Interviewer: The target is a tetratricopeptide repeat protein from Pseudovibrio: MGHILVNNKLAKGICACLLALGVVACQSNSSGLVYQNVPIDKAVGSSSNIDSLSAVVDANPTDADAYNKRGIAYAKAGRLDQATEDFNKSLQLRPNSYQAYANRALVERRKGNTSQAIQDYSAALSIKPDYVKALNGRGNTYRSIGQNTSALRDYNEVIRLNAGDAQAYHNRGLIYQAQGLQEAALNDFSSAVGLNSRAYSPLIARGVTYLSLGDAKSALKDFNAAIALNGKSASAWANRGRAEEALGQITEARQSYTRALQLSSTNQIAKEGAKRLAVSSGVPQA

The starting minibinder is: MEKEKEKEKEKIFSLFEKIIKALKEIKEKGNLDNNPKFKKAEKIVRYYFGQFSYKNISLSLSEF

Backbone model:
Amino acid sequence: MGHILVNNKLAKGICACLLALGVVACQSNSSGLVYQNVPIDKAVGSSSNIDSLSAVVDANPTDADAYNKRGIAYAKAGRLDQATEDFNKSLQLRPNSYQAYANRALVERRKGNTSQAIQDYSAALSIKPDYVKALNGRGNTYRSIGQNTSALRDYNEVIRLNAGDAQAYHNRGLIYQAQGLQEAALNDFSSAVGLNSRAYSPLIARGVTYLSLGDAKSALKDFNAAIALNGKSASAWANRGRAEEALGQITEARQSYTRALQLSSTNQIAKEGAKRLAVSSGVPQA
Amino acid sequence: MEKEKEKEKEKIFSLFEKIIKALKEIKEKGNLDNNPKFKKAEKIVRYYFGQFSYKNISLSLSEF
Repeated sequence: MGHILVNNKLAKGICACLLALGVVACQSNSSGLVYQNVPIDKAVGSSSNIDSLSAVVDANPTDADAYNKRGIAYAKAGRLDQATEDFNKSLQLRPNSYQAYANRALVERRKGNTSQAIQDYSAALSIKPDYVKALNGRGNTYRSIGQNTSALRDYNEVIRLNAGDAQAYHNRGLIYQAQGLQEAALNDFSSAVGLNSRAYSPLIARGVTYLSLGDAKSALKDFNAAIALNGKSASAWANRGRAEEALGQITEARQSYTRALQLSSTNQIAKEGAKRLAVSSGVPQA
Repeated sequence: MEKEKEKEKEKIFSLFEKIIKALKEIKEKGNLDNNPKFKKAEKIVRYYFGQFSYKNISLSLSEF
């Protein structure tokens, strides 16, 4: 508590809130209440935070940033139309906000409005051409609609601006993988792994690429490394089962699929794998 | 540094959420919907939470 209260205005505010809570509590019959910590992402999108930000907007109706920040809260709550409305108002008040354009683009992409998303990302980039968030976002949008040449151009620009951007290599690798360009995908996933030794997603993607090439041994090695980095990844365990199955290691594959299903009961790879191995083993299906 | 500042913000967001949750539970158990003291407490919490949220929410929405 004391370590959090370093700002004098914030300290006064928290003290006033605690006093108000204490006064109200004295007027009611209390029972045992359990308070939970709220993760920051859920807290930003919570109805209580949105209500609080609405009070800020009401007091400051011409502040473009107030609308932008409530729009972000709406987006995190999944209230995408209200997010768009706030970003629209933010842009009406400040037409050169590349942040608000990129925010609206992300929301429009989630609504399935990919043409609008590309238009808004492009507006952000006309204002700030090196805005990596908008380049990645536009690239992701192009990739989602199969416009791989445009996606590659945007990811290549991210890499040009920052050759150490592991995520851009991973994203580009995903395009090459989808195009069947497996060696190019391997190179990009290997770059992502080398640039971020704690990133398990590129290891999983590289392992899947190795399986497509018929190299189950290299795939298994990558899935084991991904599990070592995050033992709670259902995807890593399910894909390990695929590699083990391809190697004829049926007992081990069953164990890997079971572990994936324990971590995520809806994992399709593990469901299909467990089903295949139940039929092939002669074990009756329930 | 940047990670430590983010953790401090997370703690303060959590504190406000706990206070609001506590106020809601007290309101329900005590039937305080129209109590003037309780309405004032809610306004005070909302004001300070709003000021904190405005200052500390980024201008940029992160992809998930």

Designer: All structures and binding outcomes here are computed, and none has been measured.

Interviewer: The first trial is S14N, in the binder's first helix, where serine hydrogen-bonds to the backbone of target V38. Can I order it without worrying about losing binding?

Designer: Yes, binding is predicted to improve. Asparagine keeps that bond and also rests against target N37, so its longer polar side chain probably fits this loop more fully. The variant becomes the parent sequence, the best so far and the base for further mutations.

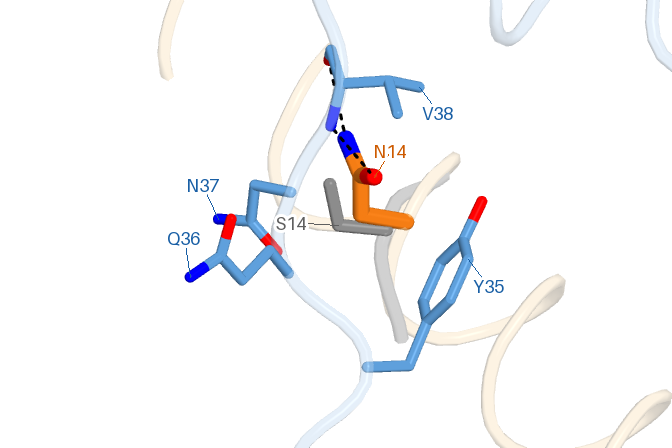
S14N beside target Y35, N37 and V38, with the old side chain gray, the new one orange and the target's residues blue. Dashes in these pictures mark polar contacts in a single prediction; some don't hold up in repeat predictions, and the text doesn't count them.

Interviewer: Next come K18H, L59I and S60W. K18 touches target Y35 and N37. In the binder's tail, L59 contacts target D65, N68, K69, Q99 and N103, and S60 meets target Y131 and K133. Tell me plainly whether these help or harm binding.

Designer: They harm predicted binding badly, and no reliable pose emerges. Branching at 59 or bulk at 60 might crowd the tail, but the three effects can't be separated.

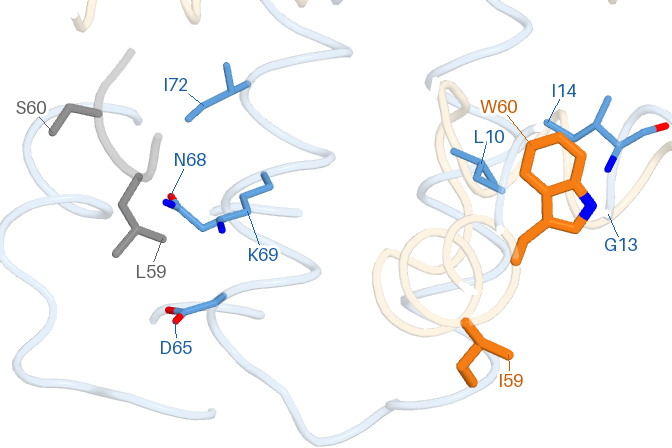
L59I and S60W overlaid on the parent's pose, with target D65, N68 and K69.

Interviewer: Say what E6I, E10Q and L15Q do to the interaction. All sit in the first helix: E6 grazes target I40, E10 touches target P39 and hydrogen-bonds to the I40 backbone, and L15 has no stable contact.

Designer: They loosen the modelled interaction. I6 makes no lasting contact, and Q15 gains a backbone bond to target L5. Q10 still packs but loses its hydrogen bond, and binder K18 loses its bond to target N37. Those losses may outweigh the gain.

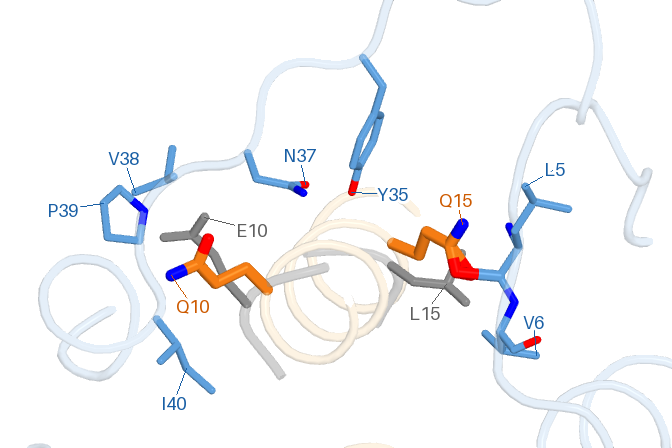
E10Q and L15Q with target L5, P39 and I40.

Interviewer: Can I safely order L23F, I57V and L61F? L23 touches target L18, I57 lies against target V44, K69 and I72, and L61 nestles among target I72, A75, K76, N103 and L106.

Designer: No, predicted binding drops sharply, and the binder can't be placed with confidence. A phenylalanine may be too big for the space around L61, though either other mutation could contribute.

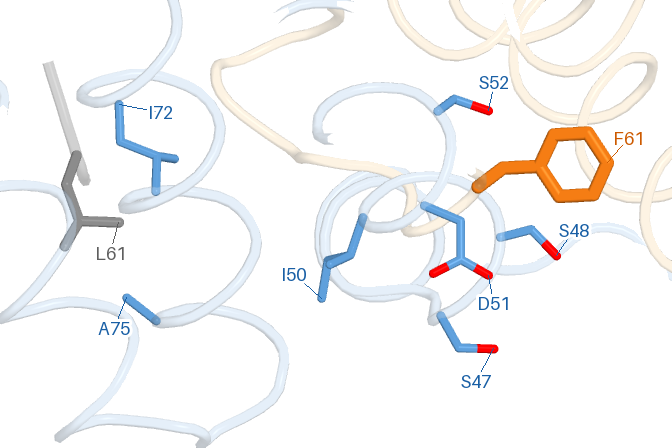
L61F overlaid on the parent's pose, with target I72 and A75.

Interviewer: In the second helix, S53 hydrogen-bonds to target N49 and touches target L53. Does S53P help or harm?

Designer: It does severe harm in the prediction, leaving no dependable pose. Proline lacks the hydroxyl and the backbone NH, so it probably both removes the bond and distorts the helix leading into the tail.

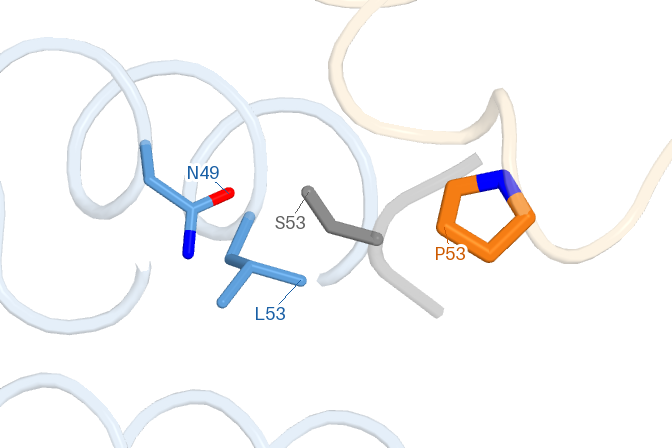
S53P overlaid on the parent's pose, with target N49 and L53.

Interviewer: What does F16D do to the interaction? That first-helix phenylalanine leans on target L10.

Designer: It greatly loosens the computed interaction. Aspartate bonds to target S48 and S52 instead, while binder E17 loses its bonds to target S46 and S48. The new polar contacts apparently can't make up for putting a charge where a hydrophobic ring sat.

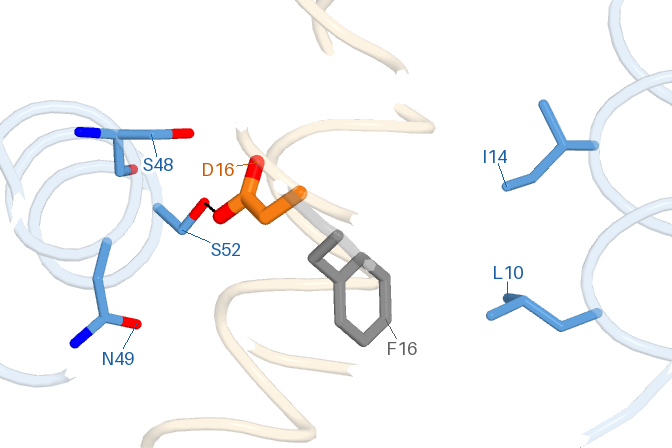
F16D with target L10, S48 and S52.

Interviewer: Now E17M, G30Y and F64W. E17 hydrogen-bonds to target S46 and S48, while G30 and the terminal F64 have no consistent contact in the parent sequence. Can I order these without risking binding?

Designer: Yes, binding is expected to improve. M17 settles against target V38, A43 and S46, and W64 reaches target A166, Q167, H170, A199 and P202. Y30 stays off the interface. Extra nonpolar packing at 17 and 64 is a plausible reason, though neither is tested alone. All three join N14 in the parent sequence.

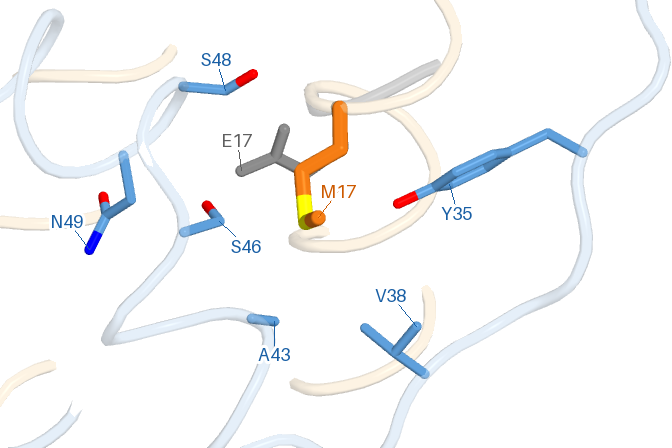
E17M with target V38, A43, S46 and S48.

Interviewer: Tell me plainly how Y54V affects binding. This second-helix tyrosine lies across target V56, D63, D65, A66 and K69, with hydrogen bonds to D63 and K69.

Designer: It harms predicted binding greatly. Valine keeps the bond from its backbone to K69 but packs only against D65 and A66. It seems too short to cover the patch, and it has no hydroxyl to offer D63.

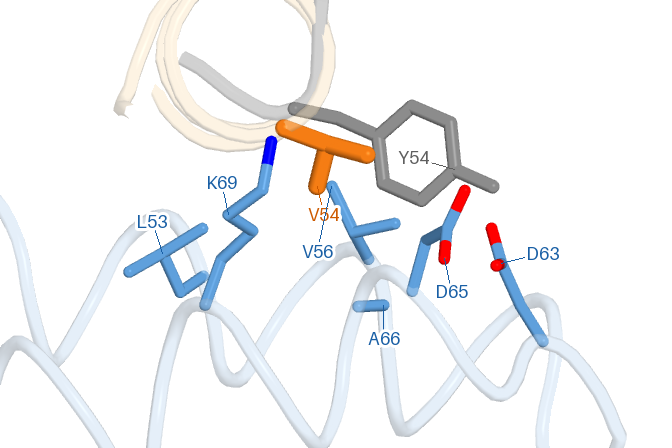
Y54V with target V56, D63, D65, A66 and K69.

Interviewer: Say what E10L, N14L and I57V do. E10 and N14 bond to the target backbone at I40 and V38, and I57 contacts target V44, K69 and I72.

Designer: They loosen the modelled interaction considerably. V57 keeps the same partners. The leucines touch I40 and V38 but lose both hydrogen bonds, which suggests that this target loop favors polar side chains able to pair with its backbone.

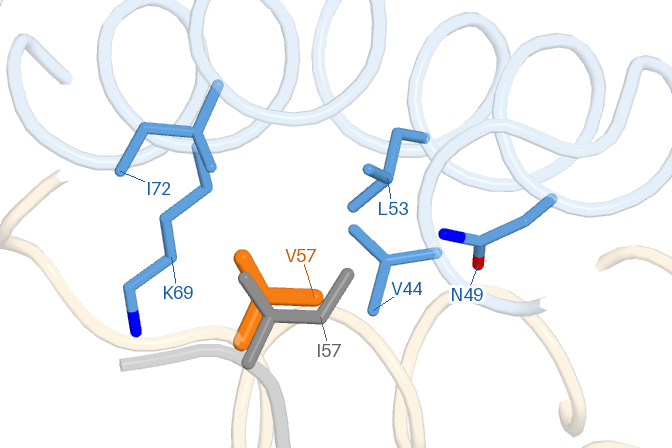
I57V with target V44, K69 and I72.

Interviewer: Would A41V, I44V and L59V be safe to order? In the second helix, A41 and I44 only brush target A20 and A16, while L59 sits among target D65, N68, K69 and Q99.

Designer: No, predicted binding falls steeply and the pose shifts. V41 and V44 have no firm contacts. Binder V59 moves to target V44, giving up leucine's backbone bonds to target N68 and N103. The tail may need leucine's shape to stay seated, though this trial doesn't isolate it.

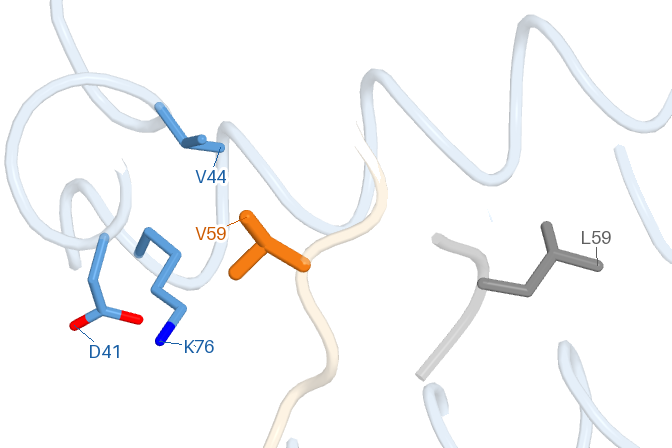
L59V with target D41, V44 and K76, the old binder overlaid on the new pose.

Interviewer: Do F16L, I26L and Y30K help or harm? F16 touches target L10, I26 touches target V24, and Y30 has no regular partner.

Designer: They harm heavily in the prediction, with no trustworthy pose. Losing the ring at 16 would fit the F16D result, but the other two mutations leave the cause open.

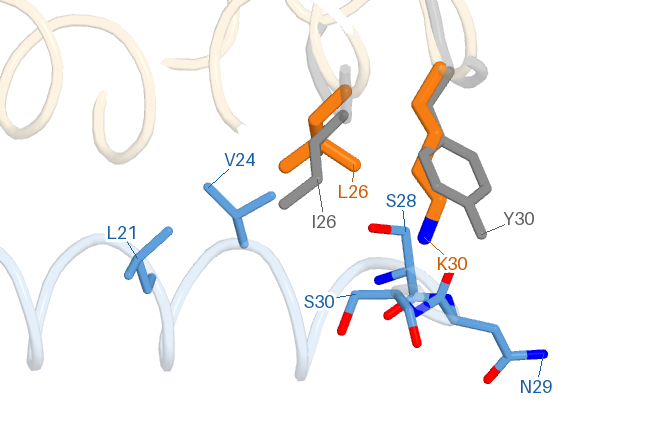
I26L and Y30K overlaid on the parent's pose, with target L21, V24 and S28.

Interviewer: What happens to the interaction with F52W, S60W and L61S? F52 skims target L10, S60 bonds to target Y131, and L61 fills the space by target I72 and L106.

Designer: It is predicted to loosen drastically, and no convincing pose appears. Serine at 61 would leave that hydrophobic space underfilled. S60W has also now appeared in two variants that lose the pose, though never alone.

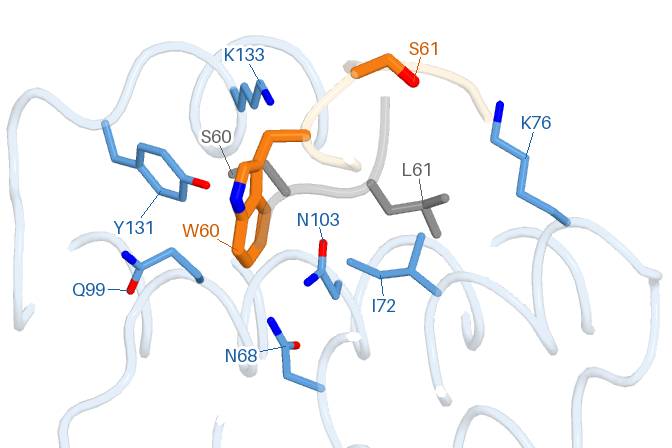
S60W and L61S with target I72, N103, Y131 and K133.

Interviewer: Can I order A41R, Y54F and E63S and keep binding? A41 is just within reach of target A20, Y54 bonds to target D63, and binder E63 forms a salt bridge with target R109 and a hydrogen bond with target N140.

Designer: No, expect a large drop, with the pose left uncertain. Phenylalanine lacks the hydroxyl for D63, serine lacks the charge for R109, and arginine adds bulk. Any of these could matter.

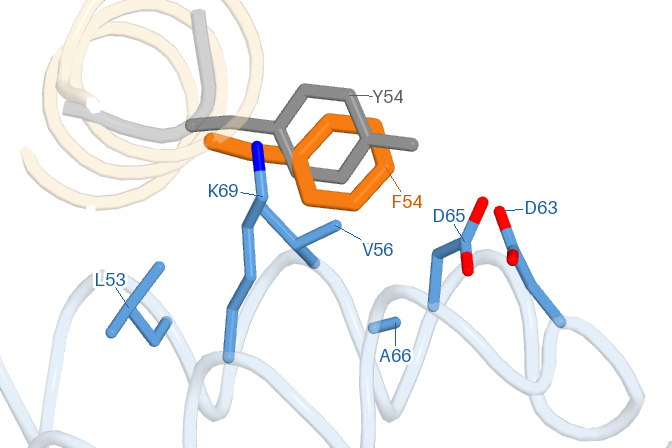
Y54F with target V56, D63 and K69.

Interviewer: Plainly, do N14Y, Y30Q and N35T help or harm? N14 meets target N37 and V38, while Y30 and the loop residue N35 have no settled target contact.

Designer: They harm predicted binding severely, and no clear placement results. Only position 14 was engaged, so tyrosine may be too large to take over asparagine's backbone bond. The other two could still affect the binder's fold.

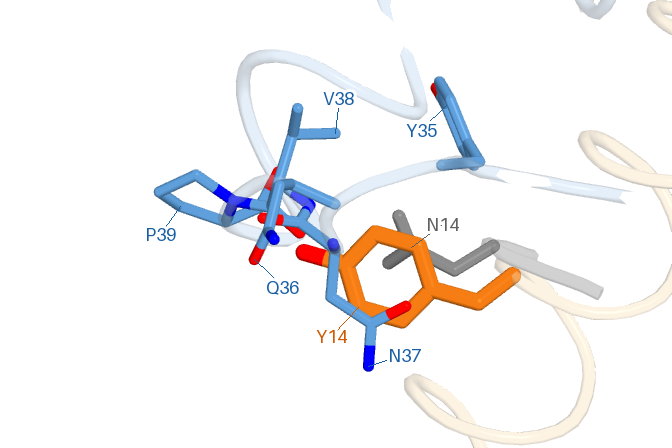
N14Y overlaid on the parent's pose, with target N37, V38 and P39.

Interviewer: Say what Q51I, Y54V and S60D do. Q51 lightly touches target V56, Y54 spans target V56 to K69, and S60 bonds to target Y131.

Designer: They loosen the computed interaction by a wide margin. I51 packs against V56, and D60 trades the Y131 bond for a salt bridge with target K133, but V54 packs only against target A66. Y54V is very costly alone, so it probably explains much of this.

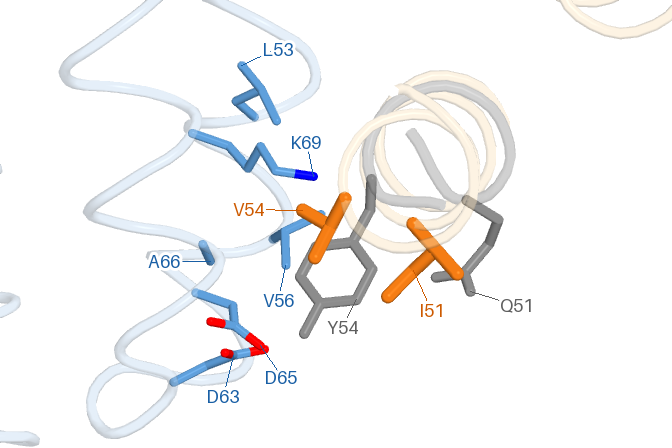
Y54V and Q51I with target V56, D63, A66 and K69.

Interviewer: Can I order I26L by itself without losing binding? The isoleucine, late in the first helix, rests on target V24.

Designer: Yes, predicted binding holds about steady. Leucine keeps that contact, so either hydrophobic shape seems to serve. This points to F16L, Y30K or the combination in the earlier trial that included it. The parent sequence keeps I26.

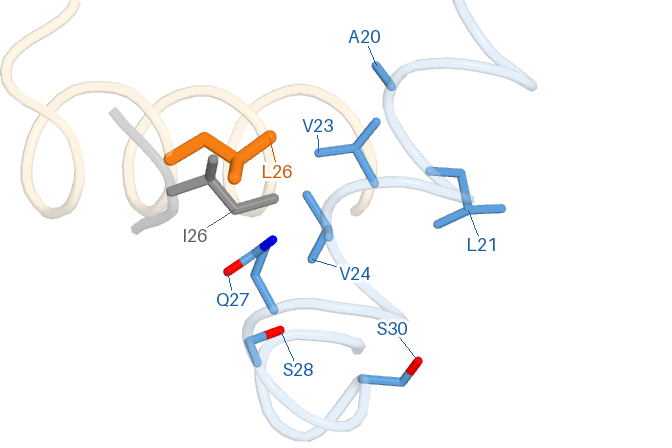
I26L with target L21, V23 and V24.

Interviewer: Does F38M help or harm? This second-helix phenylalanine has no persistent target contact.

Designer: It harms predicted binding substantially. Methionine makes no stable contact either, while binder E10 loses target P39 and binder M17 loses target V38. Direct contacts at 38 don't explain this; the ring may support the binder's own fold.

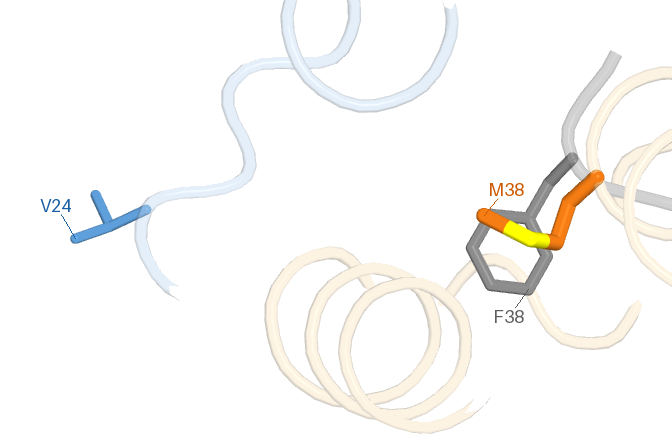
F38M with target V24.

Interviewer: Which design comes out best overall?

Designer: The one carrying S14N, E17M, G30Y and F64W. Its modelled interface is confident, and it is predicted to bind far better than the start: MEKEKEKEKEKIFNLFMKIIKALKEIKEKYNLDNNPKFKKAEKIVRYYFGQFSYKNISLSLSEW

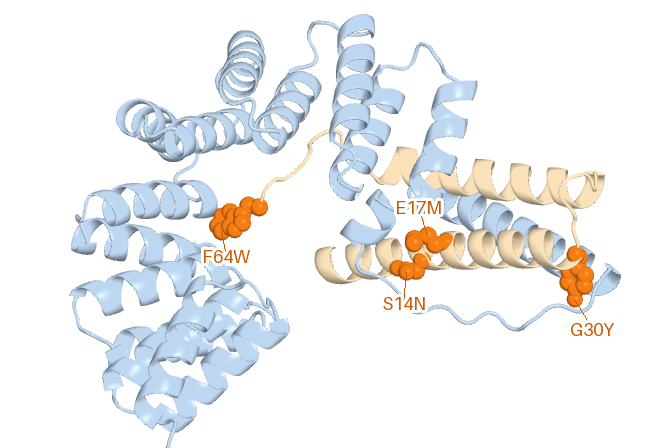
The final complex, with the target pale blue, the binder pale orange and the side chains that differ from the start as orange spheres.

Interviewer: What does this target want from a binder?

Designer: On the binder's first helix, the predictions favor polar E10 and N14 pairing with the target backbone at I40 and V38, alongside hydrophobic packing from F13, F16 and probably M17. Position 26 accepts isoleucine or leucine. On the second helix, they favor a small hydrogen-bonding serine at 53 for target N49, and tyrosine at 54 to cover the patch around target D63.

In the tail, the favored design has aliphatic I57, L59 and L61 along target K69, I72 and L106, a small polar S60, an acidic E63 for target R109, and a large aromatic W64 near target H170. That evidence is softer, because those positions change only in groups.

The predictions argue against a negative charge at 16, proline at 53, shrinking Y54, and replacing F38 with methionine even though it lies off the interface. Less certainly, they disfavor bulk at 60 and nonpolar or large replacements at 10 and 14.